Researcher: The target is a bacterial FeoA-like domain protein, associated with ferrous iron transport: MNRAAIAAISLDQLPNHQWATVLEVSRPEEAEVRDLVLRLTEIGFVPGEMVRIVATGVPNREPLAVRLGHTTFALRRHEAALVRVLPGATHHG

The starting binder is a nanobody, numbered sequentially along its chain: QVQLVESGGGVVQPGRSLRLSCAASGSTSSLNTMGWYRQAPGKQRELVASIRIGDSKTNYADSVKGRFTISRDNSKNTMYLQMNSLKPEDTAVYYCYAVQFPSDSPSIPPAYEYWGQGTQVTVSS

Predicted structure:
Amino acid sequence: MNRAAIAAISLDQLPNHQWATVLEVSRPEEAEVRDLVLRLTEIGFVPGEMVRIVATGVPNREPLAVRLGHTTFALRRHEAALVRVLPGATHHG
Amino acid sequence: QVQLVESGGGVVQPGRSLRLSCAASGSTSSLNTMGWYRQAPGKQRELVASIRIGDSKTNYADSVKGRFTISRDNSKNTMYLQMNSLKPEDTAVYYCYAVQFPSDSPSIPPAYEYWGQGTQVTVSS
């Protein structure tokens, strides 16, 4: 892959099977979303963590099966959209 | 739980073909995706091909496009990888792989990944 232009994207936009590094989980103002943000952080979506989408559901590419460390989680698209990532991870695994 | 058992590996000359099979057994009704990874000596495991069960959408690594074909027989819970025009760089252990989605739950639930034990493919003259 040509790495001439690497920009942060939300996790739901990450192509399948491409590694990425978590930059942050968004901090929205709404209380319902704040509980979701806390859950994402609690299960391990923290800066520096490596992620990859290993499978997606039909028809709407939902849920996303996201490998995070040694565990894979099923995220709905709106949950994944809260996680900002940098594609083109430097570690393999 | 799901068990995956590969077969069909072997030693072949360049330009020849092999067909790998992967039989899935156990709690297979919620499998989302099956596929093949490979790992050559000294290299990291890489995706070769996958097929999404719900709509049969396929995905291939660039290095195998046009030469390999993944397919599935729903009646037997068996997945196949037809490998044509084999090259020495295709030499690797090939692993059957599957992803199972959970039933819905109130929190972000785990998804499950399953791996076979691997089958050796060797392409040499």
């Amino acid at each position: 892959m040509n790495r001439a232009a690497i920009a942060a994207i939300s996790l739901d936009q990450l192509p399948n099977h491409q590694w990425a590094t978590v930059l942050e989980v968004s901090r929205p103002e709404e209380a319902e979303v704040r509980d979701l943000v806390l859950r994402l952080t609690e299960i391990g979506f923290v800066p520096g963590e490596m992620v990859r989408i290993v499978a997606t559901g039909v028809p709407n590419r939902e849920p996303l099966a996201v490998r995070l460390g040694h565990t894979t989680f099923a995220l709905r698209r709106h949950e994944a959209a809260l996680v900002r990532v940098l594609p083109g991870a430097t570690h393999h695994g | 739980q799901v068990q995956l058992v590969e077969s069909g590996g072997g030693v072949v000359q360049p330009g020849r073909s092999l067909r790998l099979s992967c039989a899935a057994s156990g709690s297979t009704s919620s499998l989302n995706t099956m596929g093949w990874y490979r790992q050559a000596p000294g290299k990291q495991r890489e995706l070769v091909a996958s097929i999404r069960i719900g709509d049969s959408k396929t995905n291939y690594a660039d290095s195998v496009k046009g030469r390999f074909t993944i397919s599935r027989d729903n009646s037997k819970n068996t997945m196949y990888l037809q490998m044509n025009s084999l090259k020495p760089e295709d030499t690797a252990v090939y692993y059957c792989y599957a992803v199972q989605f959970p039933s819905d739950s109130p929190s972000i639930p785990p998804a499950y990944e399953y791996w076979g034990q691997g089958t050796q493919v060797t392409v040499s003259s």

How does it sit?

Modeller: Structures and binding outcomes here are all computed predictions, not measurements. The nanobody's CDR3 pairs with the target strand at T72 and A74, and its I108 lies against target L36, L40, I43, F73 and L75. CDR1 and CDR2 meet the target around T56 and V58.

Researcher: Does a nanobody mutant with N32F, S50I and N59D gain or lose affinity?

Modeller: It loses predicted affinity. In CDR1, N32 hydrogen-bonds to the target's T56 backbone. F32 instead covers target A55, T56, G57 and P63, while binder F101 loses the first three, suggesting the rings compete. In CDR2, I50 still only grazes target H17, and D59 drifts off it.

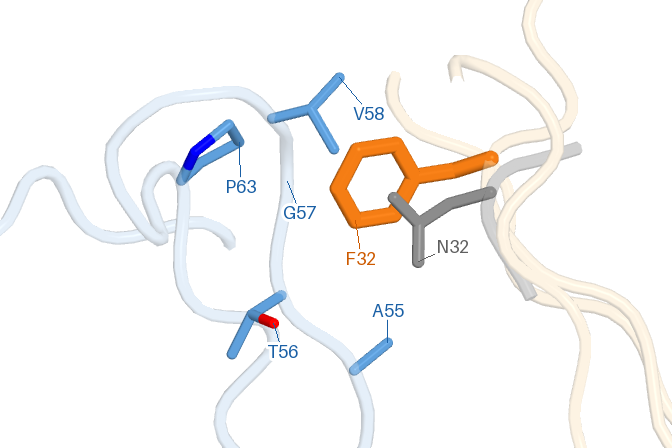
N32F beside target A55, T56, G57 and P63, with the old side chain gray, the new one orange and target residues blue. Throughout, dashed lines are the polar contacts of just the one model drawn; the description keeps to bonds found in a majority of the models.

Researcher: Are R52Y, D104Y and I108M bad news for binding?

Modeller: Yes, predicted binding suffers badly, and no reliable pose emerges. Binder D104 has no steady contact to lose, but binder R52 hydrogen-bonds to target T56 and I108 fills a hydrophobic patch. Disturbing either could be costly.

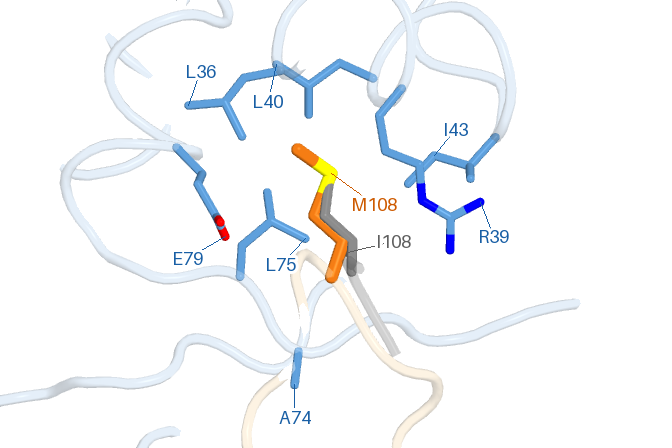
I108M among target L36, L40, I43 and L75.

Researcher: Do N32H and T33S make a gain-of-binding mutant?

Modeller: No, it loses binding in the model. H32 drops the bond to target T56, while S33, like the threonine, just brushes target A55. Asparagine's compact amide may suit this backbone better than a ring.

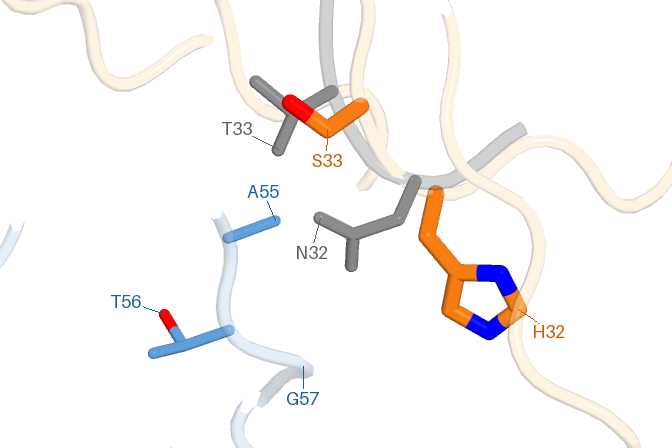
N32H and T33S near target A55, T56 and G57.

Researcher: Is R52K worth pursuing?

Modeller: No, it is predicted to bind worse, with an uncertain placement. The binder's arginine bonds to both the backbone and side chain of target T56 and rests on V58. Lysine keeps the charge, so arginine's branched hydrogen-bonding tip probably matters.

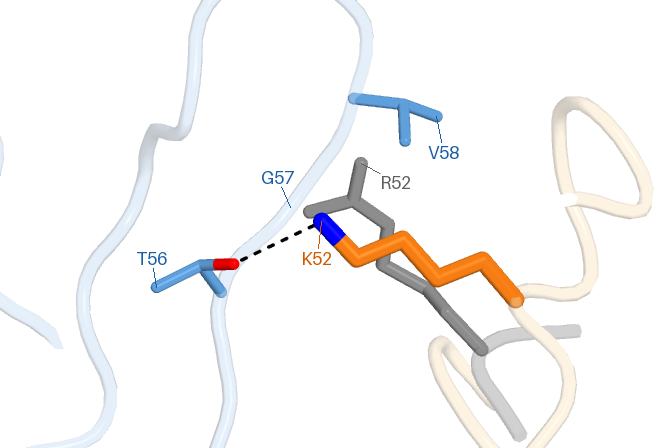
R52K beside target T56, G57 and V58.

Researcher: What affinity change is expected from R52Q with A111L?

Modeller: A large decrease, with no dependable pose. Glutamine may fall short of target T56, and leucine adds bulk where binder A111 pairs with target T72. Their effects can't be separated.

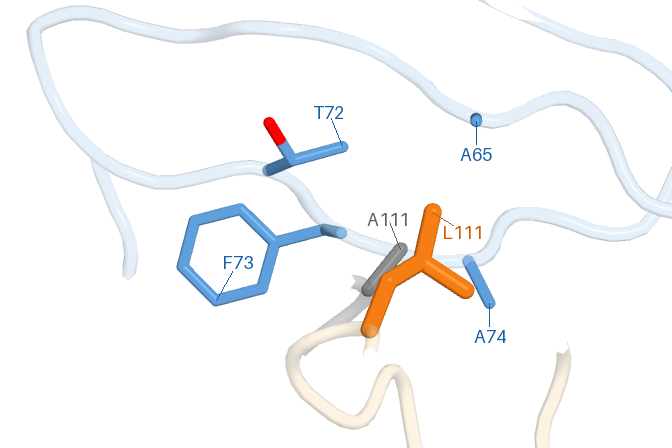
A111L near target A65, T72, F73 and A74.

Researcher: Does A111T alone make the association less stable?

Modeller: Yes, the modelled association weakens. Threonine keeps the backbone pairing with target T72, adds another hydrogen bond there and reaches A74. Those gains don't explain the loss, though a branched side chain might fit awkwardly.

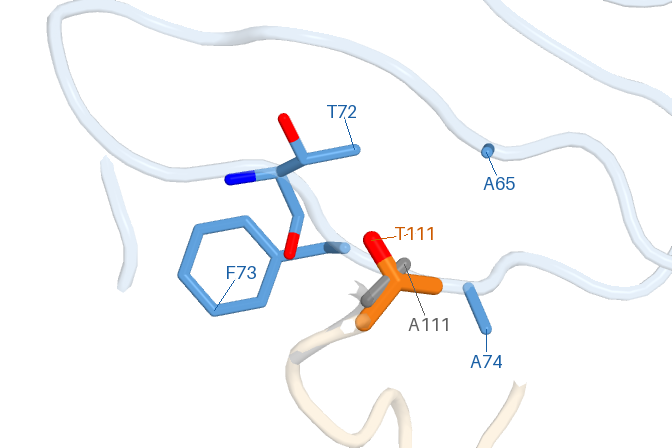
A111T beside target T72, F73 and A74.

Researcher: Does affinity rise or fall with T33L and I108N?

Modeller: Predicted affinity falls sharply, and the complex is poorly defined. Binder T33 is peripheral, so I suspect N108, which offers a polar amide to the target's leucine-rich patch.

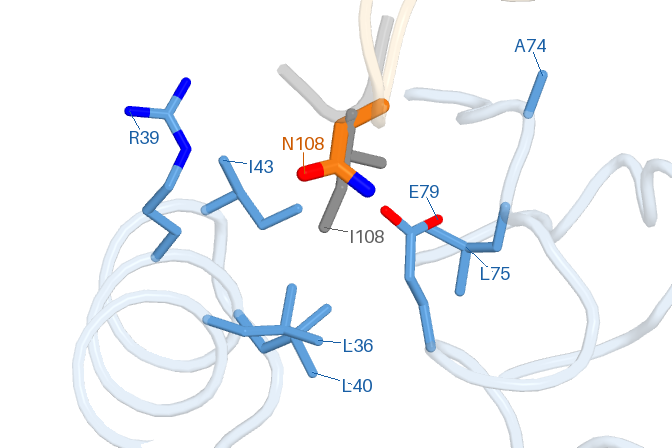
I108N among target L36, L40, I43 and L75.

Researcher: Is pairing D55T with D104S bad news?

Modeller: Yes, very bad for predicted binding, leaving no trustworthy pose. Binder D55 leans on target V58 and D104 has no stable partner, too little to explain such a loss.

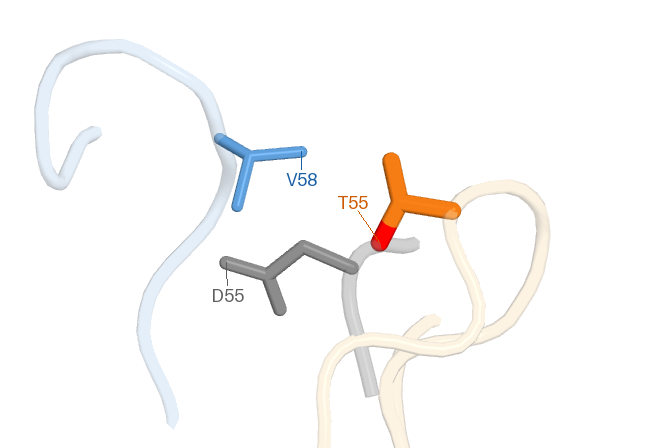
D55T beside target V58.

Researcher: Should P109Y count as a gain-of-binding substitution?

Modeller: Yes, it gains predicted binding and becomes the incumbent. The backbone bond to target A74 persists. Binder Y37 now bonds to target R52, binder S105 to target R76, and binder V99 reaches target V54, although the binder's P102 and I108 leave target A74 and L75. Removing proline may let CDR3 settle differently.

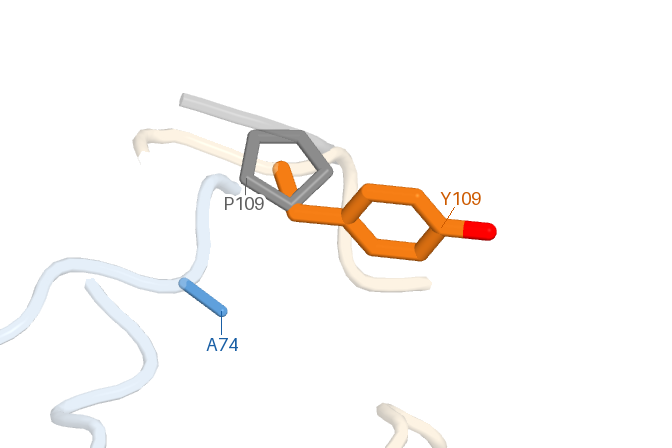
P109Y beside target A74.

Researcher: On that incumbent, are N59Q, P102V and P110Y worth pursuing?

Modeller: No, the mutant is predicted to bind much worse. Q59 bonds to target H17 and Y110 meets target F73, but V102 loses its faint touch on target P63, and contacts with target V54, R76 and R39 disappear. The two prolines may help shape CDR3.

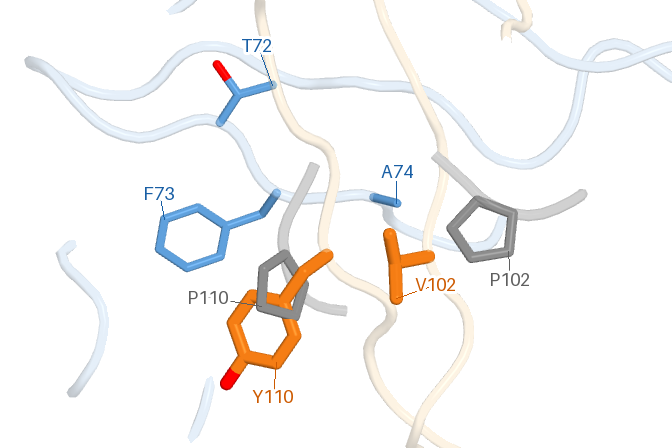
P110Y and P102V with target T72, F73 and A74.

Researcher: What is expected of P106G, Y109R and E113I?

Modeller: An increase in predicted affinity, so all three carry forward. G106 remains marginal at target R76, and R109 keeps the backbone bond to target A74. I113 trades a salt bridge with target R67 and a bond to T72 for packing against V54 and R67. Binder P102 and I108 also regain target A74 and L75. No single substitution can take the credit from this comparison.

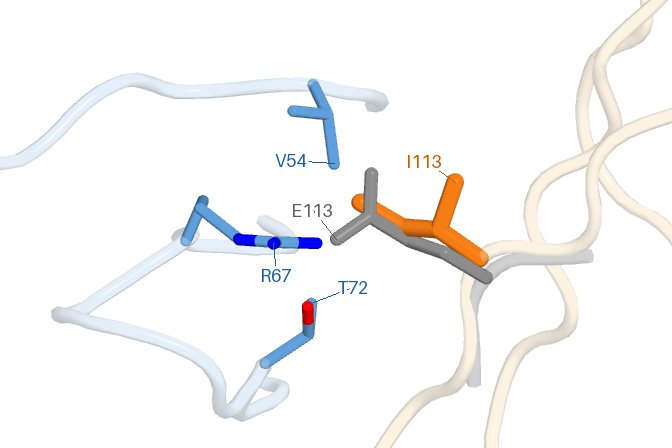
E113I beside target V54, R67 and T72.

Researcher: Does going back with R109Y destabilize the association?

Modeller: Yes, greatly, in the model. Tyrosine keeps the backbone bond and packs against target A74, but binder V99, F101 and P102 lose target V54, G57 and A74, respectively. Arginine is favored in this background, perhaps because the ring displaces its neighbours.

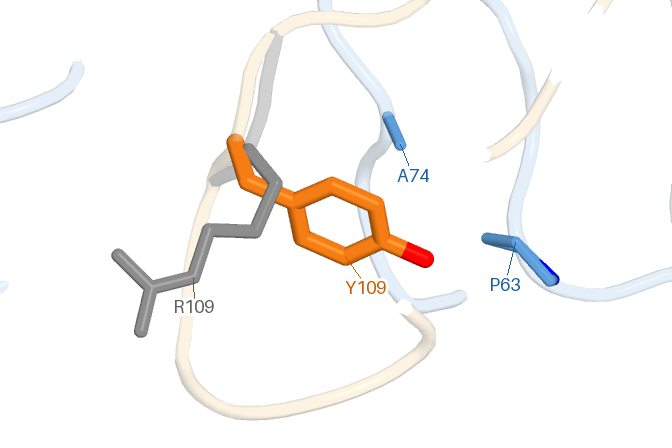
R109Y near target P63 and A74.

Researcher: Does the incumbent gain or lose affinity with S107N, I108Y and A111T?

Modeller: It loses much of its predicted affinity and has no convincing pose. Binder S107 normally bonds to target R39 and E79. Asparagine may disrupt that, tyrosine may overfill the neighbouring hydrophobic patch, and A111T already fared poorly alone.

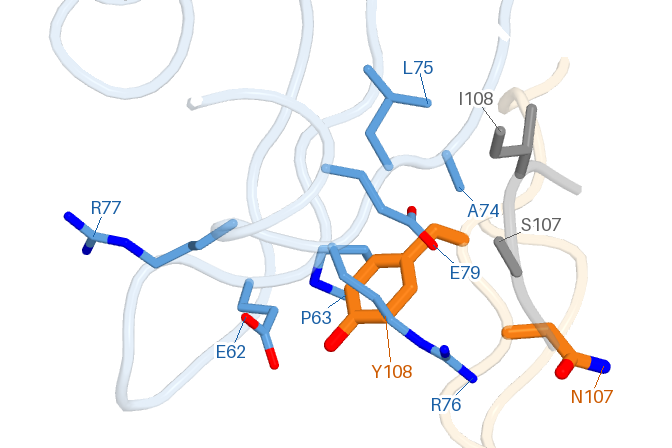
I108Y and S107N laid onto the earlier design's pose, near target L75, R76 and E79.

Researcher: Is P110G bad news?

Modeller: Yes, predicted binding drops steeply and the placement becomes unclear. Binder P110 only skims target T72 and F73, so its value is probably rigidity between the two residues pairing with that strand.

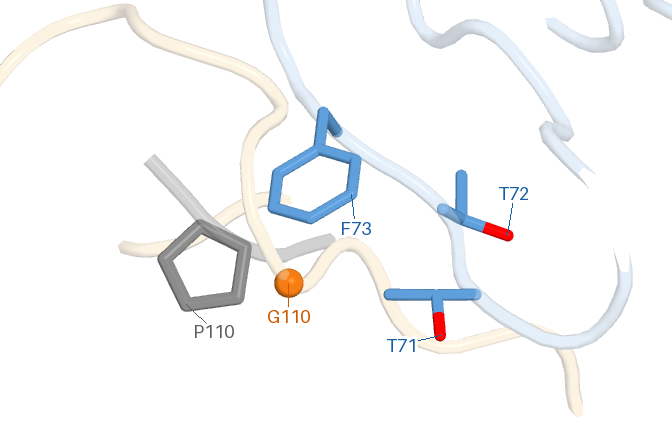
P110G laid onto the earlier design's pose, near target T71, T72 and F73.

Researcher: Would T28I, N32D and R109S give a gain of binding?

Modeller: No, a large predicted loss, without a credible pose. Binder T28 has no steady contact. Aspartate lacks the amide hydrogens N32 could donate to the target's T56 backbone. Serine could still pair with target A74 through its backbone, but gives up arginine's side chain.

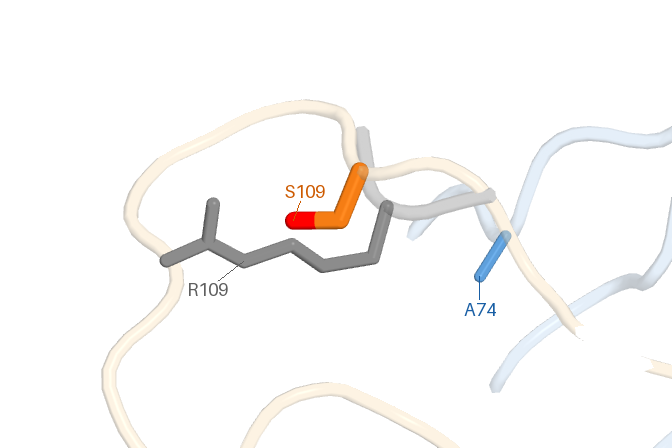
R109S beside target A74.

Researcher: Are S50V and I113E worth pursuing?

Modeller: Yes, this mutant is predicted to bind better and is the new incumbent. V50 turns a glancing contact with target H17 into packing, joined by binder N59. E113 restores the salt bridge with target R67 and the bond to T72. Either or both may help.

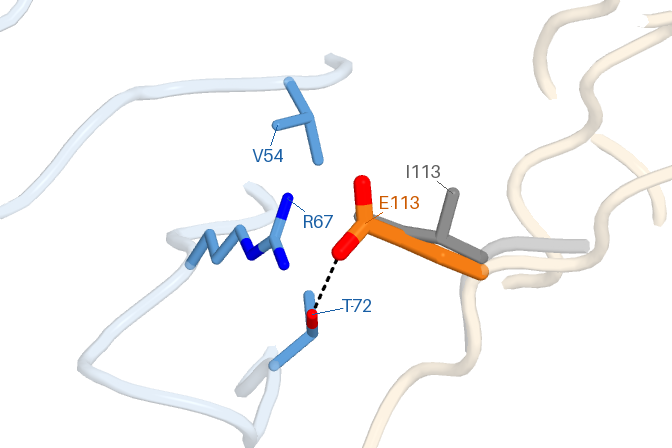
I113E beside target V54, R67 and T72.

Researcher: What change should I expect from G54E, Y97F and A111L?

Modeller: A large decrease in computed affinity. E54 packs against target V58, F97 loses a slight touch on target V54, and L111 spreads over target A65 and T72 through A74. Meanwhile, binder N59, F101 and S107 lose contacts with target H17, G57 and R39. The added bulk may shift the binder.

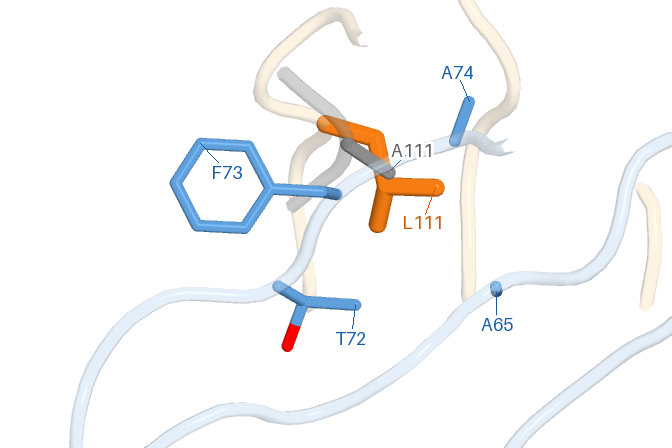
A111L against target A65, T72, F73 and A74.

Researcher: Do Y97F, F101L and R109T make the association less stable?

Modeller: Yes, it is predicted to weaken. Binder F101 spans target A55, T56, G57, P63 and A65, whereas leucine reaches only P63, a plausible cause. T109 retains the backbone bond to target A74, while F97 and binder N59 slip off target V54 and H17.

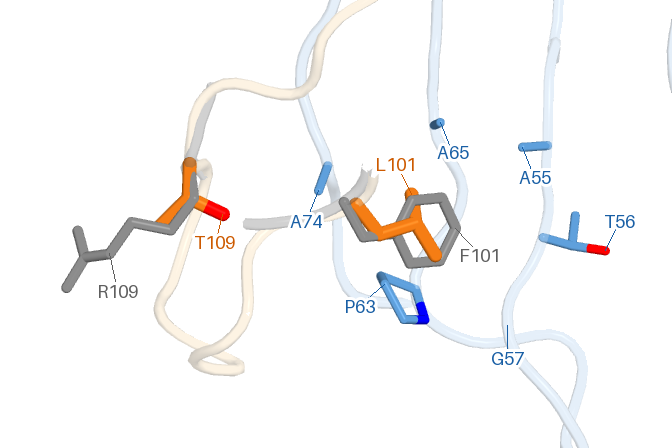
F101L and R109T with target A55, T56, G57, P63, A65 and A74.

Researcher: Is affinity gained or lost with S107R and I108Q?

Modeller: Lost, and by a wide predicted margin. R107 replaces hydrogen bonds to target R39 and E79 with a positive charge beside R39. Q108 abandons the target's leucines for F73. Binder R109 gains a salt bridge with target E79 but nears the like-charged R76, which loses its bond to binder S105. Repulsion and lost packing probably both contribute.

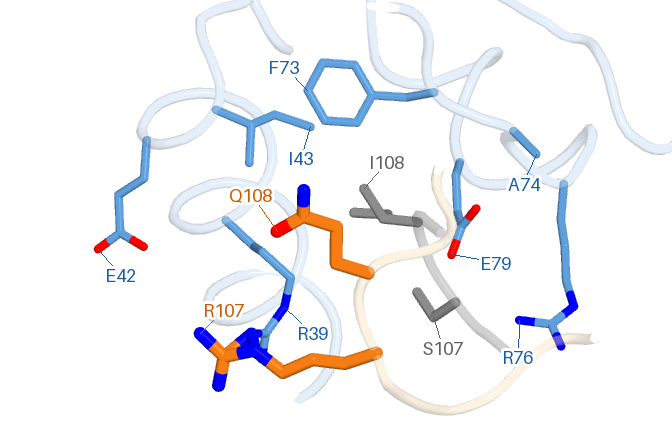
I108Q and S107R near target R39, I43, F73 and E79.

Researcher: Which design comes out best overall?

Modeller: The one carrying S50V, P106G and P109R, with a confidently modelled interface and far better predicted binding than the start: QVQLVESGGGVVQPGRSLRLSCAASGSTSSLNTMGWYRQAPGKQRELVAVIRIGDSKTNYADSVKGRFTISRDNSKNTMYLQMNSLKPEDTAVYYCYAVQFPSDSGSIRPAYEYWGQGTQVTVSS

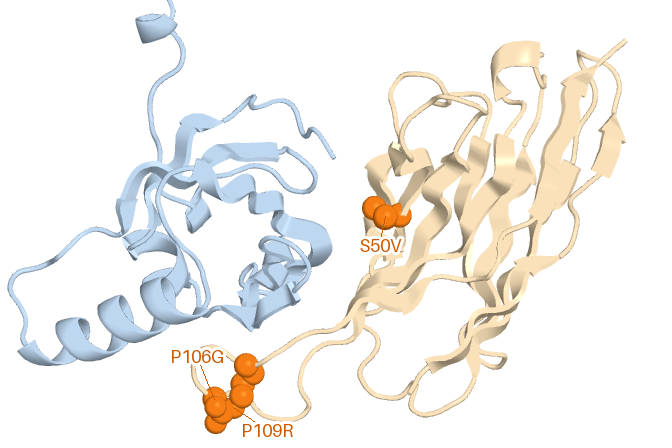
The final complex, with the target pale blue, the binder pale orange and side chains differing from the start as orange spheres.

Researcher: So what does this target want?

Modeller: The predictions favor a CDR3 paired with target T72 and A74, using a small alanine at binder 111, a rigid proline at 110 and, in the later background, arginine at 109. They also favor the binder's hydrogen-bonding R52 at target T56.

Evidence from combined substitutions is less direct. It points to the binder's aliphatic I108 on the target's leucines, aromatic F101 across target A55 to G57 and P63, amide N32 at target T56, and small polar S107 by target R39 and E79. The best design also places binder V50 against target H17 and binder E113 against target R67.

The predictions argue against polar residues at binder 108, rings at 32, extra bulk at 111, glycine at 110 and positive charge beside target R39.